Editing a nanobody against an actinomycete aldo/keto reductase

The starting design was a nanobody of 121 residues, modelled against an aldo/keto reductase from Actinomycetes. Its CDR3 loop lay against the target's strands, while CDR1 and CDR2 met a helix and nearby loops. All structures and binding effects described here are computational estimates that experiments would have to confirm.

Target sequence: MDQDLTTTRTAEPVLGAMYFGTRADDALSFDLLDAFVDQGGRWIDTANCYAFWEDPSGVGGQSERVLGRWFAARPGMRERVRLATKVRHQPLVPHEWPSSAEGLSAEAIERGFAASLDRLGLDSVDLLWAHAEDRSVPLDETVAAFGELVADGRAGRLGASNHAAWRVEQARAIAREQGVEPWTAVQLRYSYVVPRPGVTLPEGGHVHAERDHSTTRARRASTCGRTRPC

Starting nanobody: QVQLVESGGGSVQAGGSLRLSCAASGVTDSIFIMGWFRQAPGKQREFVAAIYVEGGKTYYADSVKGRFTITRDNAKNTMYLQMDSLKPEDTAVYYCNARALYDDLYTKSYWGQGTQVTVSS

Predicted complex (target, then binder):
């Protein structure tokens, strides 16, 4: 039986950290993170907006702050994991989303990502997502701003979540014209598998039937995007 | 693996110039960006300059624009930082950095051991 090399290469489990710092306290979150890494997991996914809809403050950052505390409590851990975060969806006014969402202007990206690095206590992330489209901003402005983050080492790779495929291809073409790193990762709007306490994420199962960013379409989170970002 | 070796550091009076070099060796085929960072005592490491291997596009921190020039010699697999109009604030350990494509989701970063630059008033 031949394995699809694409599937094999992208079949790595990802720990979703959406509810760390809201539904899961530090003790539980640390247990899940430690167990994931102890079982050979490396990819951890969060976002700047996670999880404003679960917190009385009405603004995000809780997940990134838990991860920041975990890195501080586990010297050397940053080098053992690969970290992804996202910008676009942070409410700028508490409890007002999507109306006050930060968007993807150059200023919003710079400010939002600087705040993410601060909450994480890190100088860089391995993968940065444009969490969803912002069609109110010229795409060349957005692409240039993300490109600077790669150039100066704050981000390793770039990706698009919840974008139409033609917008991603347009962004890649613009990046080539600008001489900056093109977006290479795609997250389809199909749902993540949300981790359960004490359970290792399925290695790229449907995140990896998502593992092939092009092939994970087995399930959809039908309420994502209507009431909260994914 | 990639090894990076810096050279060219030293002491200079304010207004002077230095040229840093960084030689890359080992498995260098996937390096797509090289750059310089610096760290002054008691401060966080900060970005100085970067150059793309393909196309040669350059980026600079605002604090060094117009004074520093990053270049790369592909034949020698060596990157340079020409530092002109040096100020005491430029005093730091300068680190060479190379970023290599690992796969579509991950970039591996390599660092040199650093070279000291000291700018006296």
């Amino acid at each position: 039986m031949d394995q699809d090399l694409t599937t094999t290469r992208t079949a790595e489990p990802v720990l979703g950290a959406m509810y760390f710092g809201t539904r899961a306290d530090d003790a539980l979150s640390f247990d899940l993170l430690d167990a994931f890494v102890d079982q050979g997991g490396r990819w951890i996914d969060t976002a700047n907006c996670y999880a404003f809809w679960e917190d009385p403050s009405g603004v995000g950052g809780q997940s990134e702050r838990v991860l920041g505390r975990w890195f501080a409590a586990r010297p050397g851990m940053r080098e053992r994991v690969r970290l992804a975060t996202k910008v676009r969806h942070q409410p700028l006014v508490p409890h007002e989303w999507p109306s006050s969402a930060e968007g993807l202007s150059a200023e919003a990206i710079e400010r939002g990502f600087a705040a993410s690095l601060d909450r994480l206590g890190l100088d860089s992330v391995d993968l940065l997502w444009a969490h969803a489209e912002d069609r109110s901003v010229p795409l060349d402005e957005t692409v240039a701003a993300f490109g600077e983050l790669v150039a100066d080492g704050r981000a390793g790779r770039l990706g698009a979540s919840n974008h139409a495929a033609w917008r991603v291809e347009q962004a890649r073409a613009i990046a080539r014209e600008q001489g900056v790193e093109p977006w290479t990762a795609v997250q389809l709007r199909y749902s993540y598998v949300v981790p359960r306490p004490g359970v290792t994420l399925p290695e790229g199962g449907h995140v990896h039937a998502e593992r092939d960013h092009s092939t994970t379409r087995a399930r959809r989170a039908s309420t994502c995007g209507r009431t909260r970002p994914c | 693996q990639v090894q990076l070796v810096e050279s060219g550091g030293g002491s200079v009076q304010a207004g002077g110039s230095l040229r840093l070099s960084c030689a890359a060796s080992g498995v260098t085929d996937s390096i797509f960006i090289m750059g310089w960072f610096r760290q002054a005592p008691g401060k966080q490491r900060e970005f100085v300059a970067a150059i793309y291997v393909e196309g040669g596009k350059t980026y600079y921190a605002d604090s060094v624009k117009g004074r520093f020039t990053i270049t790369r010699d592909n034949a020698k697999n060596t990157m340079y930082l020409q530092m002109d109009s040096l100020k005491p604030e430029d005093t730091a350990v300068y680190y060479c950095n190379a970023r290599a494509l690992y796969d579509d989701l991950y970039t591996k970063s390599y660092w040199g051991q650093g070279t000291q630059v000291t700018v006296s008033s």

Residues are numbered sequentially along each chain, without an antibody scheme. In CDR3, Leu105 and Tyr106 packed around the target's Trp43, and Arg99 hydrogen-bonded to the backbone of target Val150 and Ala151. In CDR2, Tyr52 and Lys57 reached the target segment from Gln178 to Glu181. Each trial edited the best design so far, called the template, and was compared with it.

Trial 1 made the edit L105Y in CDR3, where the leucine rested on the target's Trp43 and Ala185. The design was predicted to bind better and became the template. The tyrosine kept those partners, reached target residues including Leu127 and Trp129, and hydrogen-bonded to the backbone of Gln187 and Arg189. The larger ring probably covered this nonpolar patch more fully; the hydrogen bonds did not persist in later models.

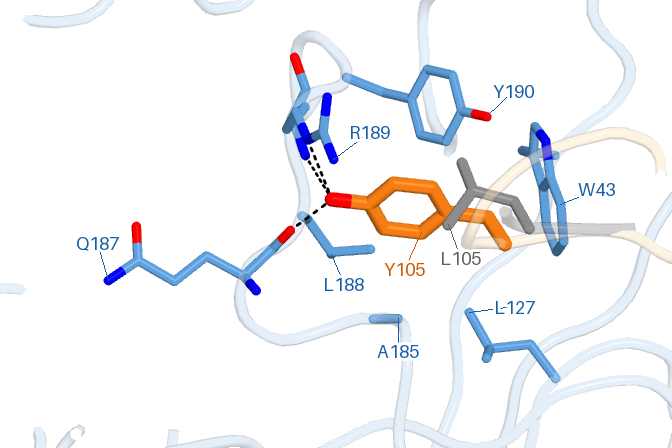
L105Y near target Trp43, Leu127 and Ala185, with the old side chain in gray, the new one in orange and target residues in blue. The close-ups each come from a single predicted structure, whose polar contacts are dashed; only those that persist from model to model count as bonds in the text.

Trial 2 introduced R99K, replacing the CDR3 arginine that bonded to the backbone of target Val150 and Ala151. Predicted affinity fell, and the edit was dropped. Lysine only grazed target Val150 and Gly153. It preserved the charge, but apparently could not replace the broad guanidinium group, which can donate hydrogen bonds to neighboring carbonyls at once.

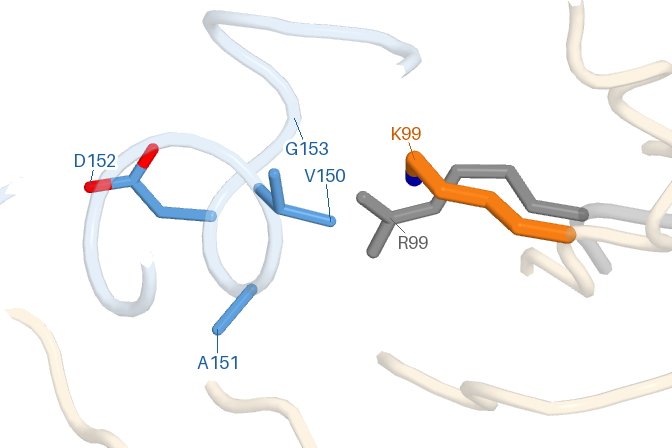
R99K beside target Val150, Ala151, Asp152 and Gly153.

In trial 3, Y106A removed the CDR3 ring lying against target Trp43, Arg82 and Asp126. The result was a large predicted loss, and the template stood. Alanine still touched target Arg82 and made a backbone hydrogen bond to Arg157, but reached neither Trp43 nor Asp126. The nanobody's Tyr105 also left target Leu127, suggesting that the ring both supplied packing and positioned its neighbor.

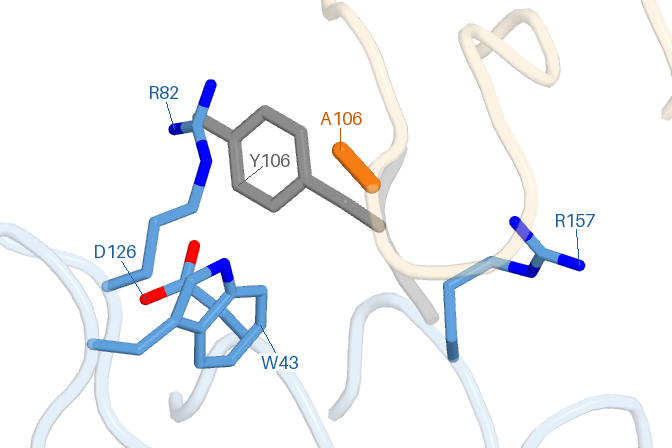
Y106A among target Trp43, Arg82, Asp126 and Arg157.

Trial 4 combined K57Q+T107A. Lys57 in CDR2 had bonded to the backbone of target Gln178 and touched Gly179 and Val180, while Thr107 in CDR3 lay against target Gly156 and Arg157. The modelled interface improved, and both edits were carried forward. Gln57 retained only target Gly179, and Ala107 only Arg157. These reduced contacts do not explain the gain, and neither edit can be credited alone.

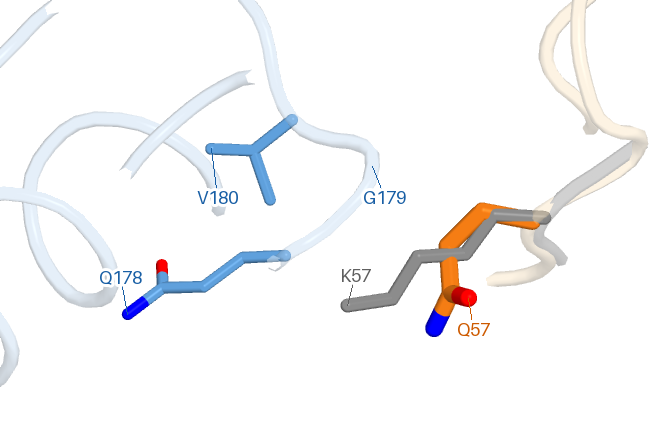
K57Q beside target Gln178, Gly179 and Val180.

Trial 5 tested F32L+Y105F. Phe32 in CDR1 leaned on target Glu181, and Tyr105 on target Trp43, Leu127 and Ala185. This design was predicted to bind far worse and was set aside. Leu32 scarcely reached Glu181, whereas Phe105 kept the tyrosine's packing and added target Trp129. That points toward the missing ring at 32, although losing the hydroxyl at 105 may also have mattered.

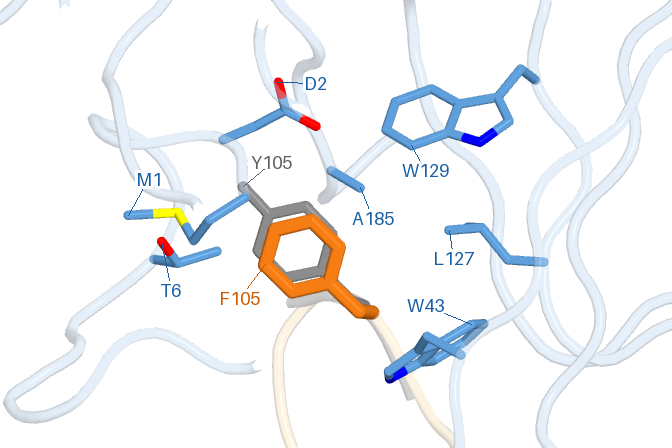
Y105F near target Trp43, Leu127, Trp129 and Ala185.

Trial 6, F32P+L101M, changed the ring against target Glu181 and the CDR3 leucine against target Arg157. Predicted affinity fell sharply, and neither edit was kept. The nanobody could no longer be placed reliably on the target. Proline restricts the backbone and may have distorted CDR1, but the methionine could share the blame.

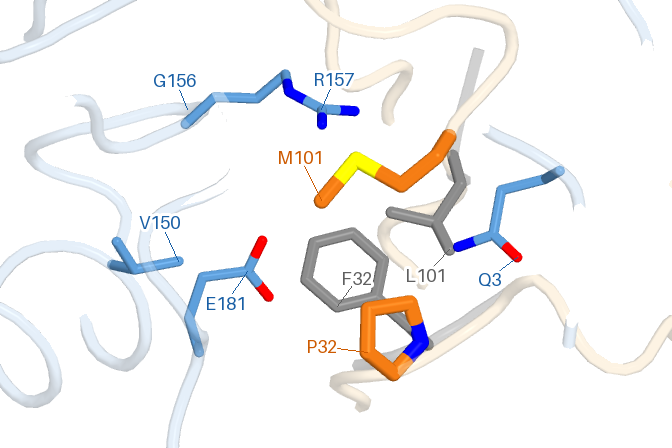
F32P+L101M with target Val150, Gly156, Arg157 and Glu181.

Trial 7 placed G55S in CDR2, where the glycine had no consistent target contact. Predicted binding was essentially unchanged, so the template kept glycine. Serine touched target Gly179 and hydrogen-bonded to its backbone. An exposed hydrogen bond may merely replace one to water, which could explain why it brought no benefit.

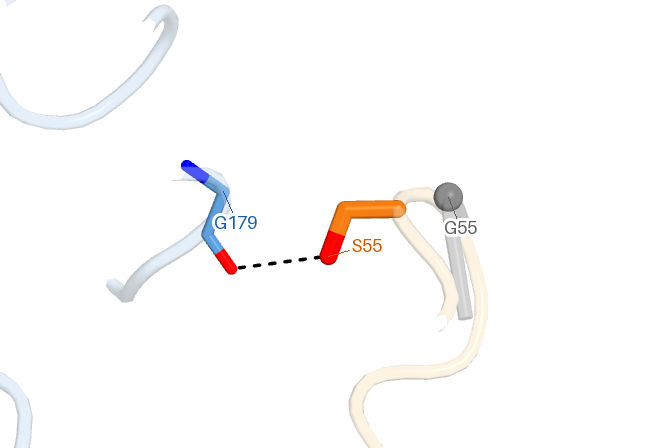
G55S next to target Gly179.

Trial 8 made D104S+A107W in CDR3. Asp104 had packed against target Thr184 and bonded to it through its own backbone, and Ala107 touched target Arg157. The modelled interface deteriorated severely, and the pair was discarded. No dependable binding arrangement emerged. Tryptophan may have been too bulky for the alanine's place, though its effect cannot be separated from the serine's.

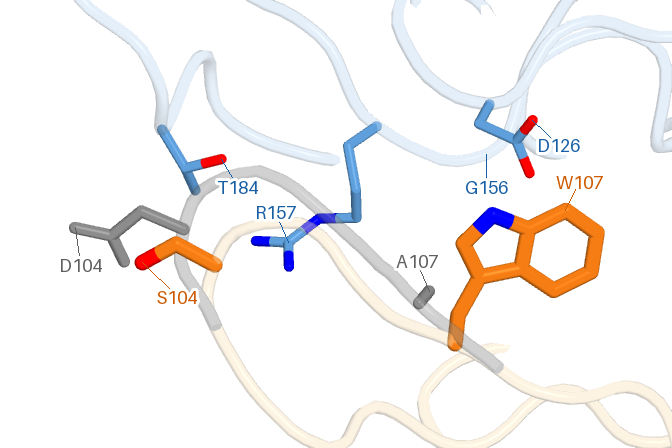
D104S+A107W with target Asp126, Gly156, Arg157 and Thr184.

In trial 9, Y59F+L101G altered a CDR2 tyrosine resting on target Ala151 and the leucine against target Arg157. Predicted affinity held about level, and the template remained. Phe59 kept Ala151 and added target Val180, while Gly101 barely met Arg157. Either the hydroxyl and the leucine side chain contributed little, or the edits offset each other.

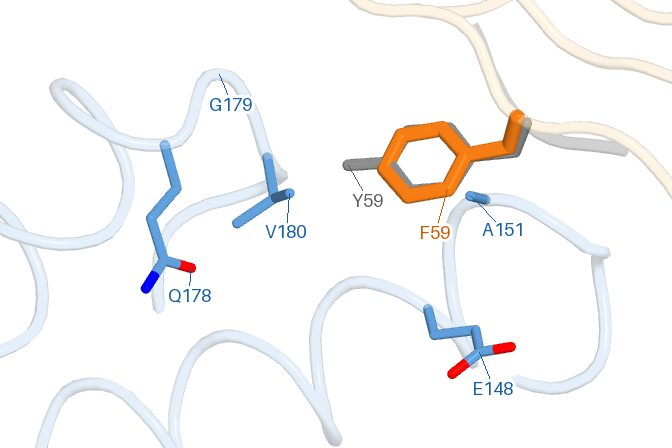
Y59F near target Glu148, Ala151 and Val180.

Trial 10 introduced F32E+Y106D, replacing the rings against target Glu181 and against target Trp43, Arg82 and Asp126. A large predicted loss followed, and both edits were dropped. Glu32 put a negative charge close to Glu181. Asp106 formed salt bridges with target Arg42 and Arg82, but the nanobody's Tyr105 again lost target Leu127. The salt bridges apparently could not make up for repulsion and reduced aromatic packing.

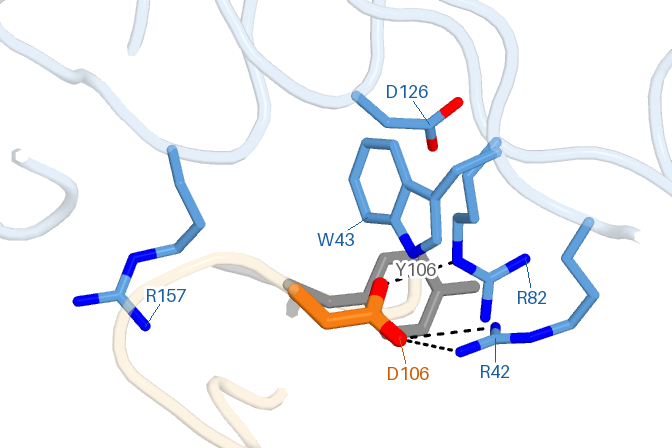
Y106D among target Arg42, Trp43, Arg82 and Asp126.

Trial 11 paired I33V+L101I. Ile33 in CDR1 only brushed target Val150 and Ala151, and Leu101 lay against target Arg157. The design was predicted to bind better and became the new template. The edited residues' own contacts changed little. However, the nanobody's Ala50 now met target Ala151, and Tyr52 packed against Val150 and bonded to the backbone of Gly147, while Gln57 eased away from Gly179. Together the edits may have let CDR2 settle closer to the target helix.

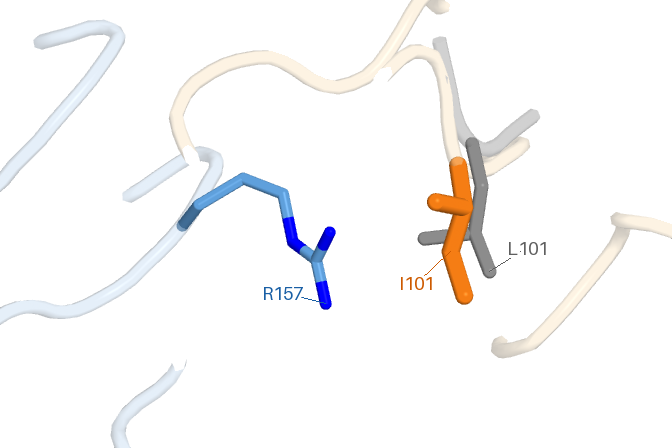
L101I beside target Arg157.

Trial 12 tried K108R at a CDR3 position with no lasting target contact. There was no appreciable predicted change, and lysine was retained. Arginine likewise found no stable partner, as might be expected of a charge-preserving edit outside the interface.

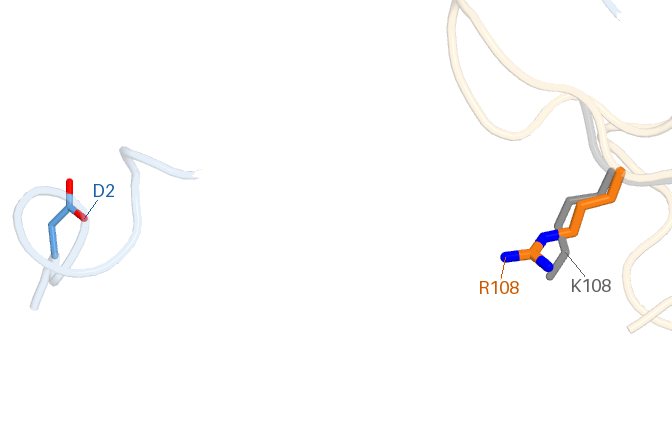
K108R with target Asp2.

Trial 13 combined F32K+Q57N. Phe32 now packed against target Val150 and Glu181, and Gln57 lightly touched the target from Gln178 to Val180. Predicted affinity dropped steeply, leaving the template in place. Lys32 formed a salt bridge with Glu181 but approached the like-charged target Arg157, and Asn57 bonded to the backbone of Gly179. The helix contacts gained in trial 11 disappeared. Repulsion and lost packing probably outweighed the new polar bonds.

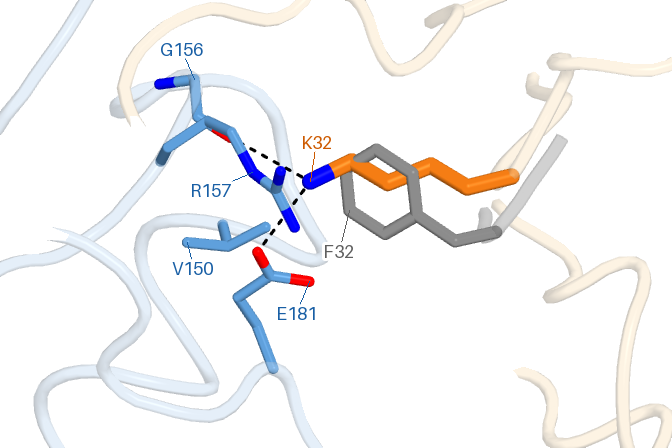
F32K near target Val150, Arg157 and Glu181.

Trial 14 made Y102E+D104A in CDR3, where Tyr102 skimmed target Arg82 and Asp104 held target Thr184. The design was predicted to bind about as well as the template and was not adopted. Glu102 gained a salt bridge with Arg82, and Ala104 preserved both the packing and the backbone bond to Thr184. That contact therefore seemed not to need the aspartate's charge.

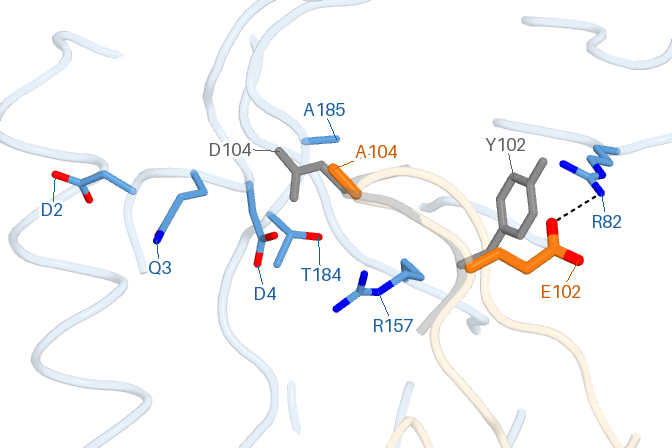
Y102E+D104A near target Arg82, Thr184 and Ala185.

In trial 15, K108Y replaced the lysine that had no regular target partner. The modelled interface deteriorated, and the edit was dropped. Tyrosine made only glancing contact with target Arg82, while the nanobody's Asp104 lost target Thr184 and Tyr105 lost Ala185. The edit appeared to act indirectly, by shifting CDR3.

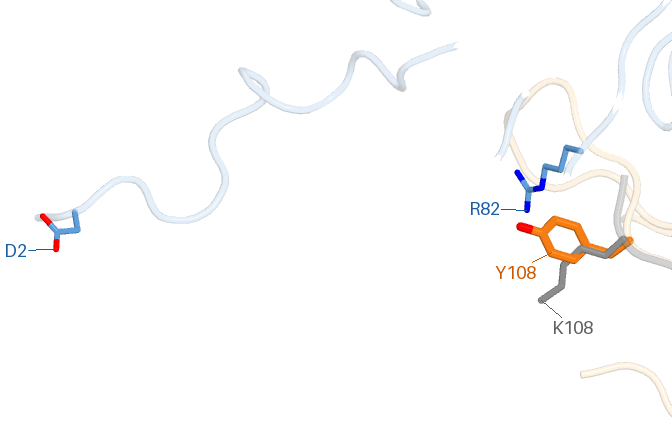
K108Y with target Asp2 and Arg82.

Trial 16 tested E54Q+K108H, changing a CDR2 glutamate that just reached target Gly179 and the same unengaged lysine. This gave a predicted loss, and the template stood. Gln54 remained marginal and His108 found no steady partner, yet the contacts with target Thr184 and Ala185 vanished again. Since arginine was tolerated, a long, positive side chain at 108 may help shape CDR3, though E54Q could also have contributed.

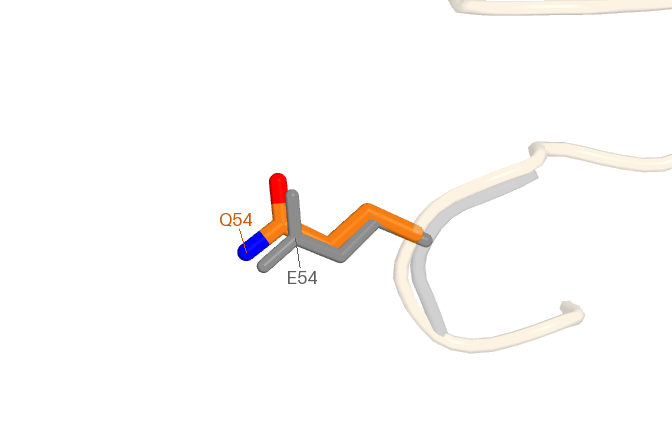
E54Q, with no target residue close enough to be drawn.

The best design overall came from trial 11 and carried I33V+K57Q+L101I+L105Y+T107A. It was predicted to bind far better than the starting nanobody, and its interface was modelled with confidence.

Final nanobody: QVQLVESGGGSVQAGGSLRLSCAASGVTDSIFVMGWFRQAPGKQREFVAAIYVEGGQTYYADSVKGRFTITRDNAKNTMYLQMDSLKPEDTAVYYCNARAIYDDYYAKSYWGQGTQVTVSS

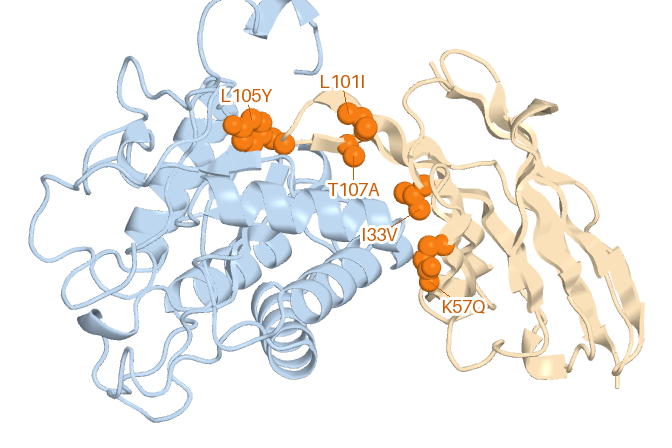
The final complex, with the target in pale blue, the nanobody in pale orange and the side chains that differ from the start as orange spheres.

Against this target, the predictions favor aromatic rings at nanobody positions 105 and 106, covering the target's Trp43 and the adjoining Leu127, Ala185 and Arg82. At the target helix, they favor arginine at 99 for the backbone of Val150 and Ala151, with Ala50, Tyr52 and a ring at 59 packed alongside. Phenylalanine appears preferred at 32, against target Val150 and Glu181: every design replacing it suffered a large predicted loss, although each carried a second edit. Nanobody positions 103 and 104 hold target Arg157 and Thr184 through backbone bonds, while Ile101 and Ala107 supply modest packing against Arg157.

The predictions argue against shrinking the ring at 106, exchanging Arg99 for lysine, or giving up the positive side chain at 108. They also suggest caution with bulk at 107 and with either charge at 32, which lies near oppositely charged target residues. Added salt bridges and exposed hydrogen bonds did not reliably raise predicted affinity, and the favored designs preserved aromatic packing and the seating of CDR3.